Sequence edits to a minibinder against a PadR family regulator

The target is a PadR family transcriptional regulator from Thermoprotei.

Target sequence: MRRTWLRGGGLLGIAVLKELEKGPVHGYALMSRFEEVYGFRPSPGAIYPILKKLTEMGLVSVEERAEGGRGVKVYSLTDKGRRFLSERRKAVEKLEKFAARMKLAKEYGFTRLAAGLFWLFKNIDEIPPEKLEELSRDVKALCERIEKLRWVG

Starting binder sequence: MSEEEFLIMLFRDVFFAFPFVSFLISNDDDDDDDDDDDEENKRELIRFLAEEIRYQADNLERFLERQRRRQ

Folding the sequences together gives this model.
């Protein structure tokens, strides 16, 4: 079976189908759900071609609804899409593994730390040297603790 | 939204796309796939990452243009 040129049939397509299994959504909400699950917000240029391909394969249906007086496209998983997803448990488990890792990273503050480090670098020349020395001690201690975990694992 | 808040959000979105792609590529050693399918799937994931970076660069450009027009 040739899967390589079907963008909807790869892992990205399966990630989208997994989110639609939770219920119908419009594309903007899908991007927000992806961010909640996988830690980053995909672009419209990445998501909408996938949605188009999944719709062409009959795995997703699209319906235009009037929400707030404007038409929006709402995407839903079809029965064929549910069957397609159930036949790809290895791919689903791989995505669930990553989602679980992201959930733990959020819970333990690692995503917040990443944002903080970016802010520190951006503003480093405006921080008093005494404060940088204090931060440096904490950062070095944290790095040492992480390195010890890598030795055990 | 302030410029600082925007830049932090943009960093987060680009930064976490890398581990997502890296993780999805790295588990192919369990090997239920054809070699041609694996290579094309890897190319597709890499292309996805490139598109995300390009999109965020365009997004930043539009944000800076809006800031200039408000001044």
């Amino acid at each position: 079976m040739r899967r390589t040129w079907l963008r909807g049939g790869g892992l990205l397509g399966i990630a989208v189908l997994k989110e639609l299994e939770k219920g119908p959504v419009h594309g903007y909400a899908l991007m927000s759900r992806f961010e909640e699950v996988y830690g980053f917000r995909p672009s419209p240029g990445a998501i909408y071609p996938i949605l188009k391909k999944l719709t062409e394969m009959g795995l997703v249906s699209v319906e235009e609804r009037a929400e707030g007086g404007r038409g929006v496209k709402v995407y839903s998983l079809t029965d064929k899409g549910r069957r397609f997803l159930s036949e790809r448990r290895k791919a689903v488990e791989k995505l669930e593994k990553f989602a679980a890792r992201m959930k733990l990273a959020k819970e333990y503050g690692f995503t917040r730390l990443a944002a903080g480090l970016f802010w520190l670098f951006k503003n480093i020349d405006e921080i008093p040297p005494e404060k940088l020395e204090e931060l440096s001690r904490d950062v070095k201690a944290l790095c040492e603790r992480i390195e010890k975990l890598r030795w055990v694992g | 939204m302030s410029e600082e808040e925007f830049l932090i959000m943009l960093f987060r979105d680009v930064f976490f796309a890398f581990p997502f792609v890296s993780f999805l590529i790295s588990n192919d050693d369990d090997d239920d796939d054809d070699d041609d399918d694996d290579e094309e799937n890897k190319r597709e994931l890499i292309r996805f990452l490139a598109e995300e970076i390009r999109y965020q660069a365009d997004n930043l450009e539009r944000f800076l243009e809006r800031q200039r027009r408000r001044q």

All structures and changes in binding described here are predictions, not measurements.

The first mutant changes phenylalanine 11 to tyrosine in the binder's first helix, and the model expects binding to hold. The starting design has no reliable placement on the target. Tyr11 rests against target Phe118, but its added hydroxyl brings no evident benefit, so the starting design remains the parent sequence, the best so far and the basis for further edits.

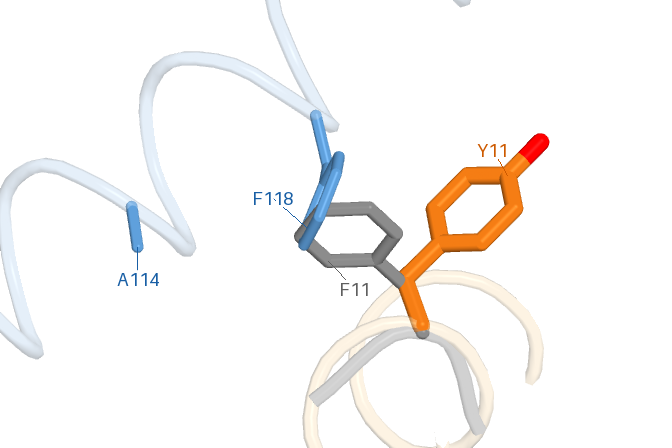
Phenylalanine 11 to tyrosine, with the old side chain in gray, the new one in orange, and target Ala114 and Phe118 in blue. Each close-up shows one of several predicted models, with close polar atoms joined by dashes; a bond that most other predictions lack is treated as absent in the text.

Changing aspartate 13 to tryptophan and phenylalanine 15 to glutamate, both in the first helix, likely makes the binder looser than the parent sequence. Neither design docks convincingly, so contacts cannot explain the decline. Both edits are dropped.

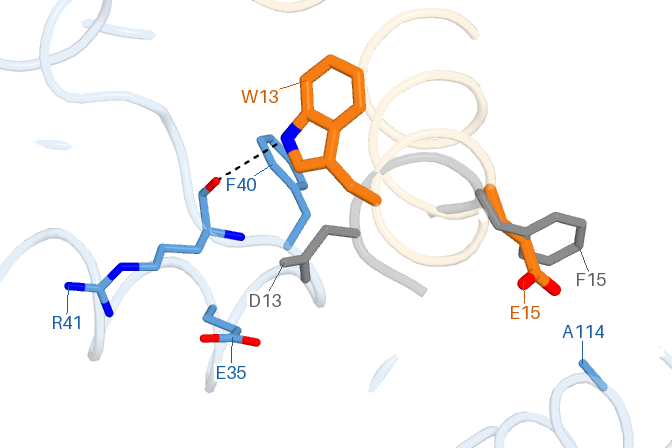
Aspartate 13 to tryptophan and phenylalanine 15 to glutamate, with target Glu35, Phe40, Arg41 and Ala114.

With aspartate 37 to glutamate and glutamate 44 to methionine installed in the second helix, the binder is predicted to be equivalent. Glu37 finds no lasting partner, while Met44 lies against target Gly9, which offers little surface for a hydrophobic side chain. Neither edit is kept.

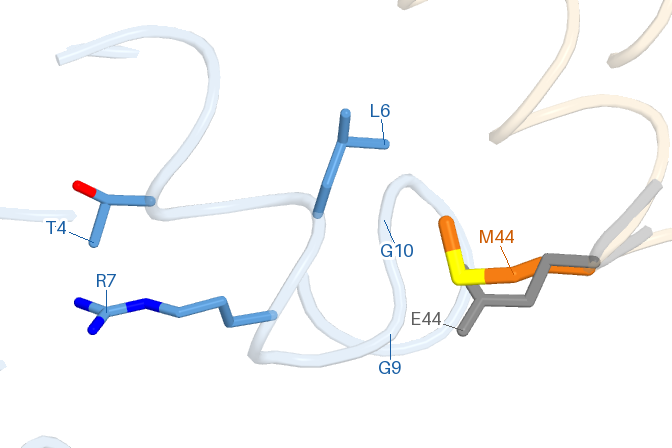
Glutamate 44 to methionine, with target Leu6, Arg7, Gly9 and Gly10.

For glutamate 40 to glutamine, which removes a charge from the second helix, the model expects binding to stay level. The binder's placement is uncertain both before and after, and the parent sequence stands.

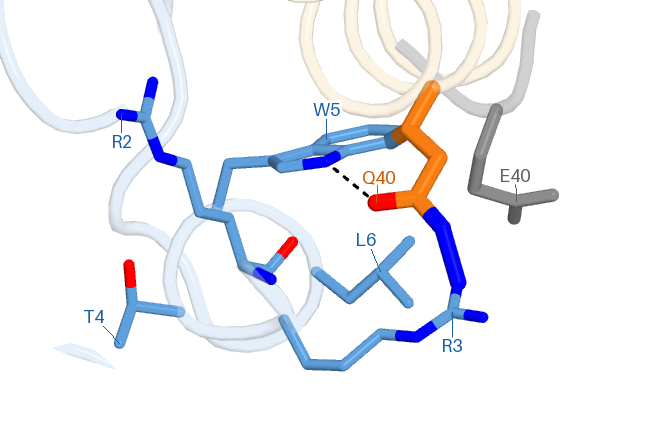
Glutamate 40 to glutamine, with target residues Arg2 through Leu6.

Changing aspartate 13 to glutamine and serine 22 to threonine in the first helix likely yields a tighter binder. The design now takes a defined position. Gln13 hydrogen-bonds to target Glu35 and the backbone of target Arg41 and leans on target Phe40, while Thr22 makes no consistent contact. A neutral amide plausibly suits the target's Glu35 better than a like-charged aspartate, although this mutant does not separate the two edits. Both enter the parent sequence.

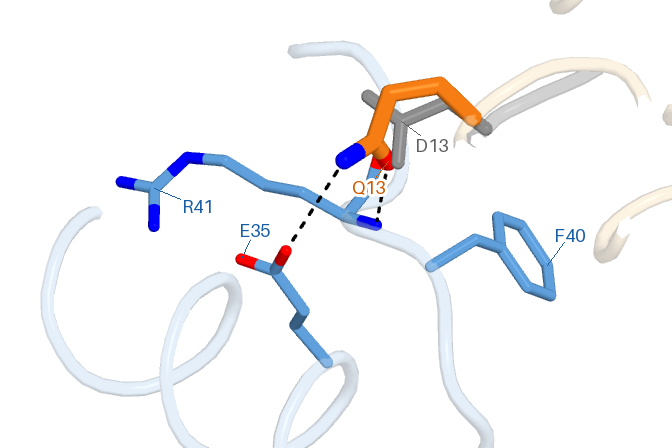
Aspartate 13 to glutamine, with target Glu35, Phe40 and Arg41.

With arginine 12 to tryptophan and glutamine 13 to tryptophan in the first helix, the binder is predicted to be far inferior. Arg12 only grazes target Thr111 and Ala115 in the parent sequence, whereas Gln13 supplies hydrogen bonds. The mutant has no dependable binding mode, perhaps because those bonds are lost or because adjacent bulky rings do not fit. The pair is discarded.

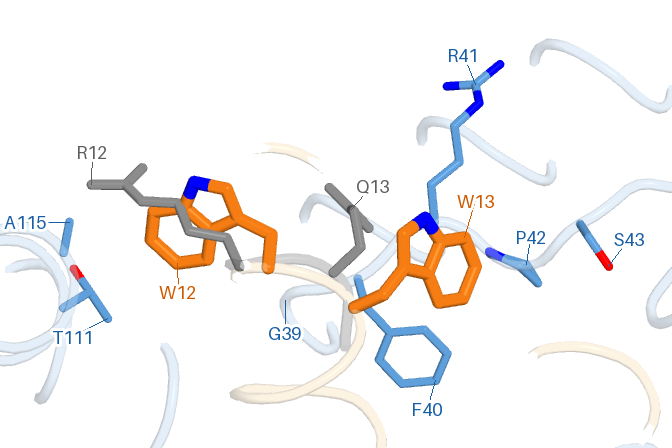
Arginine 12 to tryptophan and glutamine 13 to tryptophan, with target Gly39 through Ser43, Thr111 and Ala115.

For aspartate 31 to asparagine, in the loop between the binder's helices, the model expects binding to hold. Either side chain only brushes target Lys90, suggesting that this charge contributes little. The edit is not kept.

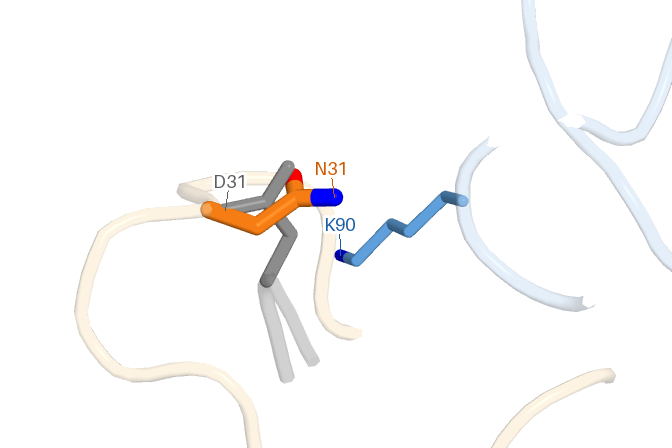
Aspartate 31 to asparagine, with target Lys90.

Changing phenylalanine 23 to glutamate in the first helix likely makes the binder much looser. Phe23 nestles among target Lys94, Lys97, Phe98 and Arg101, and the mutant no longer docks reliably. Despite its positive charges, this patch appears to favor a ring that can pack against the target's phenylalanine and the aliphatic stems of its basic side chains. Phe23 stays.

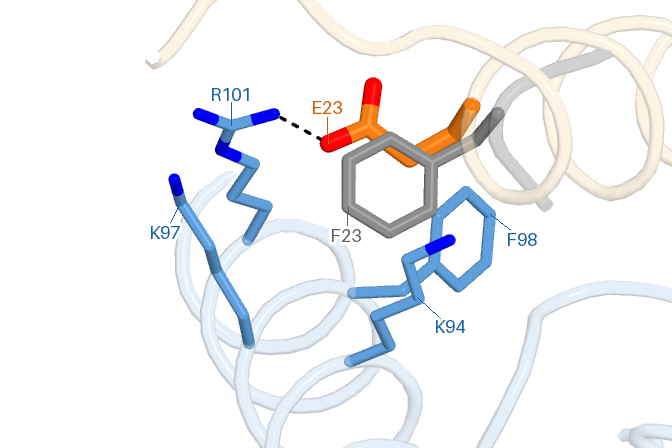
Phenylalanine 23 to glutamate, with target Lys94, Lys97, Phe98 and Arg101.

With glutamate 4 to aspartate installed near the start of the first helix, the binder is predicted to be superior. Asp4 retains the hydrogen bond and packing with target Trp119 and adds a salt bridge to target Lys122. The shorter side chain probably positions the same charge better, outweighing a contact lost between binder Asp37 and target Trp5. This mutant becomes the parent sequence.

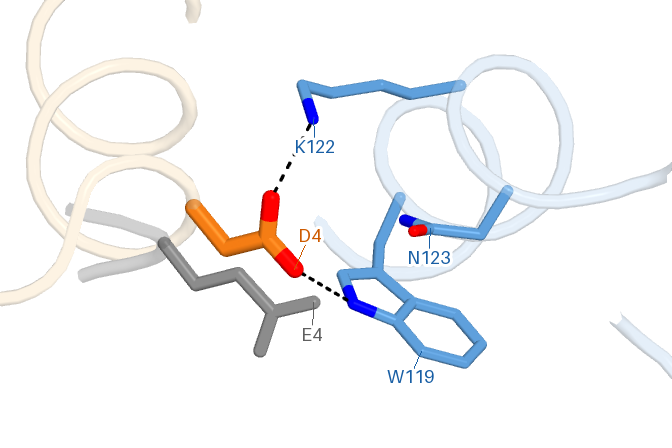
Glutamate 4 to aspartate, with target Trp119, Lys122 and Asn123.

For aspartate 29 to threonine in the loop, the model expects little change in binding. Asp29 makes only glancing contact with target Lys90, and Thr29 has no regular partner, so there seems to be little to lose. The parent sequence is retained.

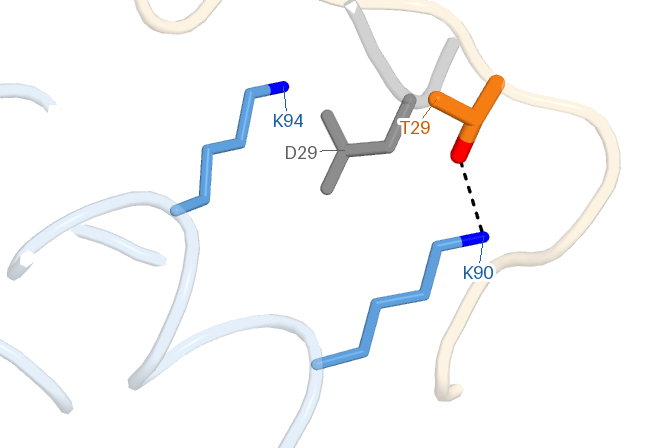
Aspartate 29 to threonine, with target Lys90 and Lys94.

Changing glutamine 13 to methionine in the first helix likely loosens binding greatly. Gln13 hydrogen-bonds to target Glu35 and the backbone of target Arg41, whereas the mutant has no settled placement. Methionine is similar in size but lacks the amide, so this single edit suggests that the site depends on hydrogen bonding more than on filling space. Gln13 stays.

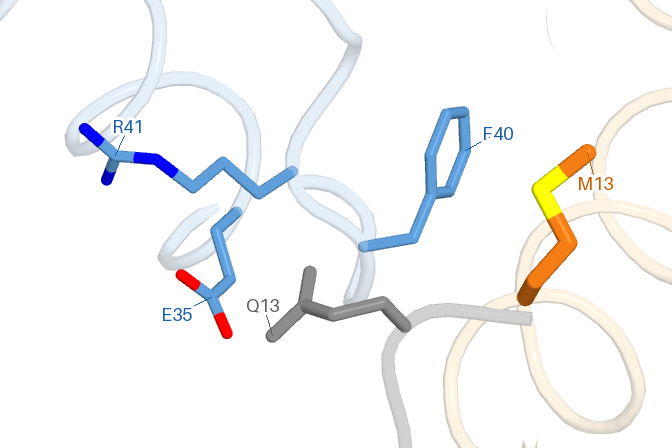
Glutamine 13 to methionine, with target Glu35, Phe40 and Arg41.

With phenylalanine 11 to isoleucine in the first helix and glutamate 52 to aspartate in the second, the binder is predicted to be far inferior. In the parent sequence, Phe11 meets target Phe118, while Glu52 lies against target Pro42 and Ser43 and hydrogen-bonds to that serine's side chain and backbone. The mutant cannot be placed with confidence. The missing ring, the shorter reach of aspartate, or both could be responsible, and neither edit is kept.

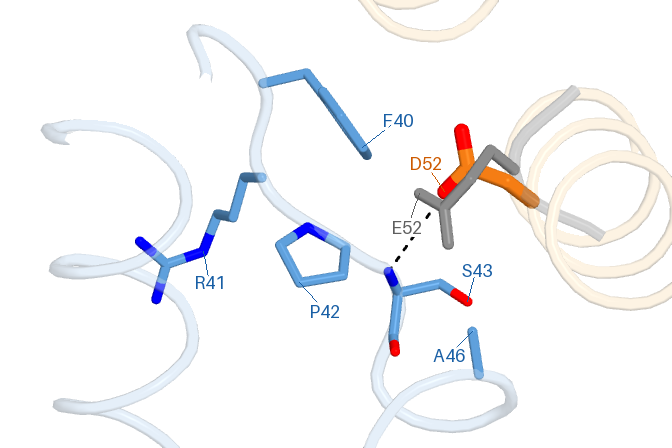
Glutamate 52 to aspartate, with target Phe40 through Ser43 and Ala46.

For glutamate 44 to glutamine in the second helix, the model expects binding to hold. Glu44 rests on target Leu12, while Gln44 instead touches target Gly9 and hydrogen-bonds to the backbone of target Leu6. The trade appears even, echoing the earlier neutral result with methionine here, and Glu44 stays.

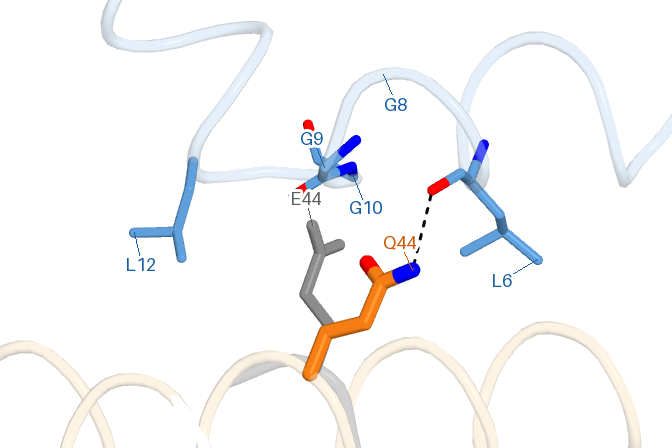
Glutamate 44 to glutamine, with target Leu6, Gly8, Gly9, Gly10 and Leu12.

Changing aspartate 33 to serine in the loop likely makes the binder tighter. Neither residue engages the target steadily, so local contacts do not explain the gain. Elsewhere, binder Glu44 picks up packing against target Leu6, which may reflect an indirect effect of altering this very acidic loop. Ser33 is carried forward.

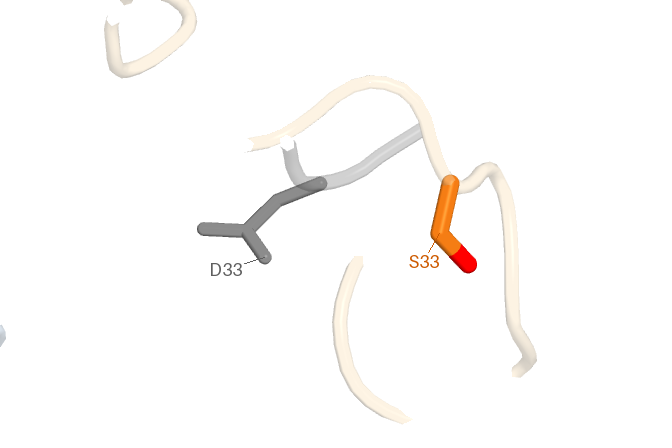
Aspartate 33 to serine, with the old binder overlaid on the new pose and no target residue near enough to draw.

With leucine 7 to serine installed in the first helix, the binder is predicted to be inferior. Like leucine, Ser7 contacts target Phe118 and Lys122, and it adds a hydrogen bond to the lysine. Binder Phe11 and Gln13 gain packing with target Ala115 and Arg41, respectively, but binder Ile8 loses target Phe118 and binder Glu44 loses target Leu6. The new contacts apparently do not repay the lost hydrophobic surface, and Leu7 stays.

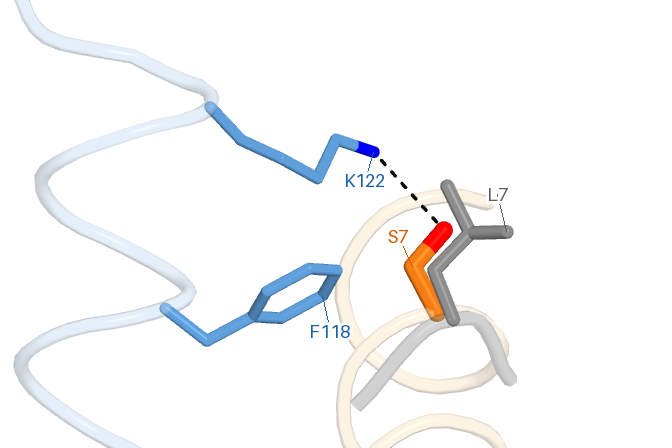
Leucine 7 to serine, with target Phe118 and Lys122.

For proline 19 to leucine in the first helix, the model expects binding to rise. Pro19 scarcely reaches target Phe98, whereas Leu19 packs against it. Leucine probably covers more of the ring, and it may also steady the helix by restoring the backbone hydrogen-bond donor that proline lacks. The edit joins the parent sequence.

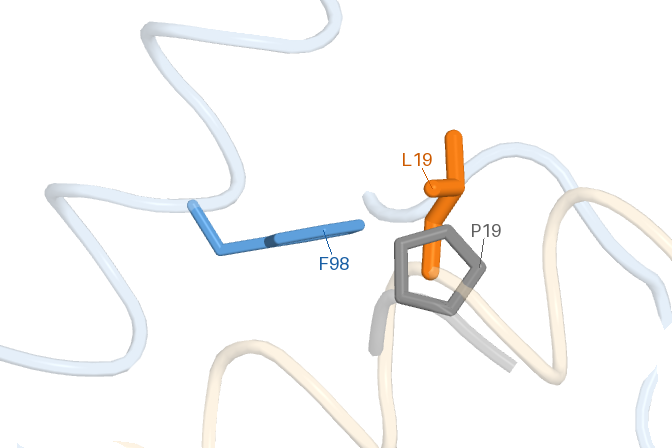
Proline 19 to leucine, with target Phe98.

Changing glutamate 51 to aspartate in the second helix likely leaves the binder neither tighter nor looser. Glu51 skims target Arg3, Ser43, Gly45 and Ala46, and the shorter Asp51 has no persistent contact. Binder Phe48 also loses its packing against target Pro42, at no evident cost. The edit is not kept.

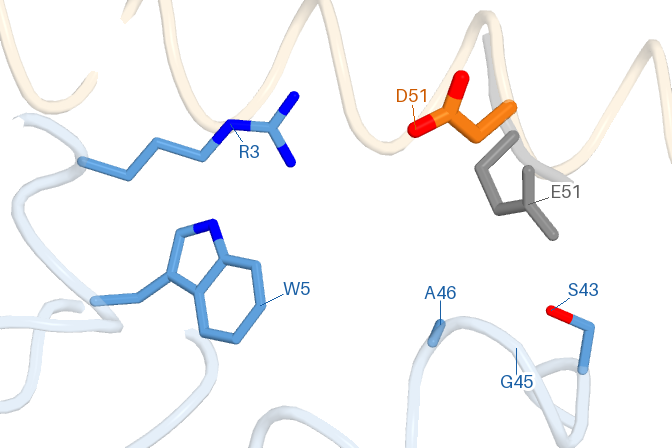
Glutamate 51 to aspartate, with target Arg3, Trp5, Ser43, Gly45 and Ala46.

With leucine 7 to serine in the first helix and asparagine 41 to glutamate in the second, the binder is predicted to be equivalent. Ser7 again keeps contact with target Phe118 and Lys122 and hydrogen-bonds to the latter. Glu41 trades the hydrogen bond from Asn41 to target Arg7 for packing on target Gly10 and Leu11 and a hydrogen bond to that leucine's backbone. Binder Glu51 also gains a hydrogen bond to target Ser43. These contacts may offset the earlier cost of Ser7, but Glu41 is not tested alone and the parent sequence now carries Leu19. Neither edit is adopted.

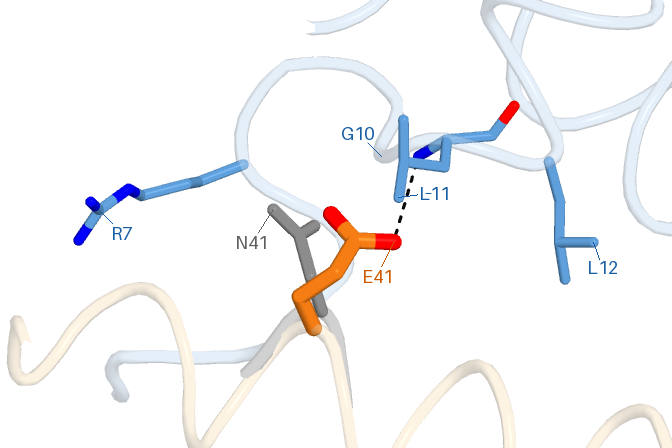
Asparagine 41 to glutamate, with target Arg7, Gly10, Leu11 and Leu12.

The best design overall combines glutamate 4 to aspartate, aspartate 13 to glutamine, proline 19 to leucine, serine 22 to threonine and aspartate 33 to serine. It is predicted to bind far better than the starting design, with a confidently modelled interface.

Final binder sequence: MSEDEFLIMLFRQVFFAFLFVTFLISNDDDDDSDDDDDEENKRELIRFLAEEIRYQADNLERFLERQRRRQ

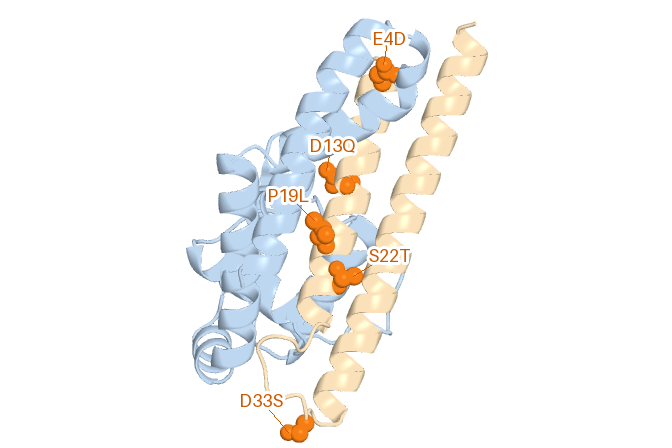
The whole final complex, with the target in pale blue, the binder in pale orange, and side chains that differ from the start as orange spheres.

Against this target, the predictions favor a first helix with a hydrophobic face and a few well-placed polar groups. Binder Leu7, Ile8 and Phe11 cover target Phe118, binder Leu19, Phe20 and Phe23 gather around target Phe98, and binder Phe16, Ala17 and Phe20 meet target Phe40. The favored polar groups are a glutamine at position 13, bonding to target Glu35 and the backbone of target Arg41, and an aspartate at position 4, engaging target Trp119 and Lys122. On the second helix, binder Leu45 and Phe48 pack against target Leu12, and binder Glu52 hydrogen-bonds to target Ser43. Serine is preferred to aspartate at loop position 33, while binder positions 29, 31, 44 and 51 tolerate the substitutions tried.

The predictions disfavor replacing the amide at binder position 13 with a hydrophobic side chain, putting an acid at position 23 to match the target's nearby positive charges, and exchanging Leu7 alone for a small polar residue. They also disfavor removing the ring at position 11 while shortening the acid at position 52.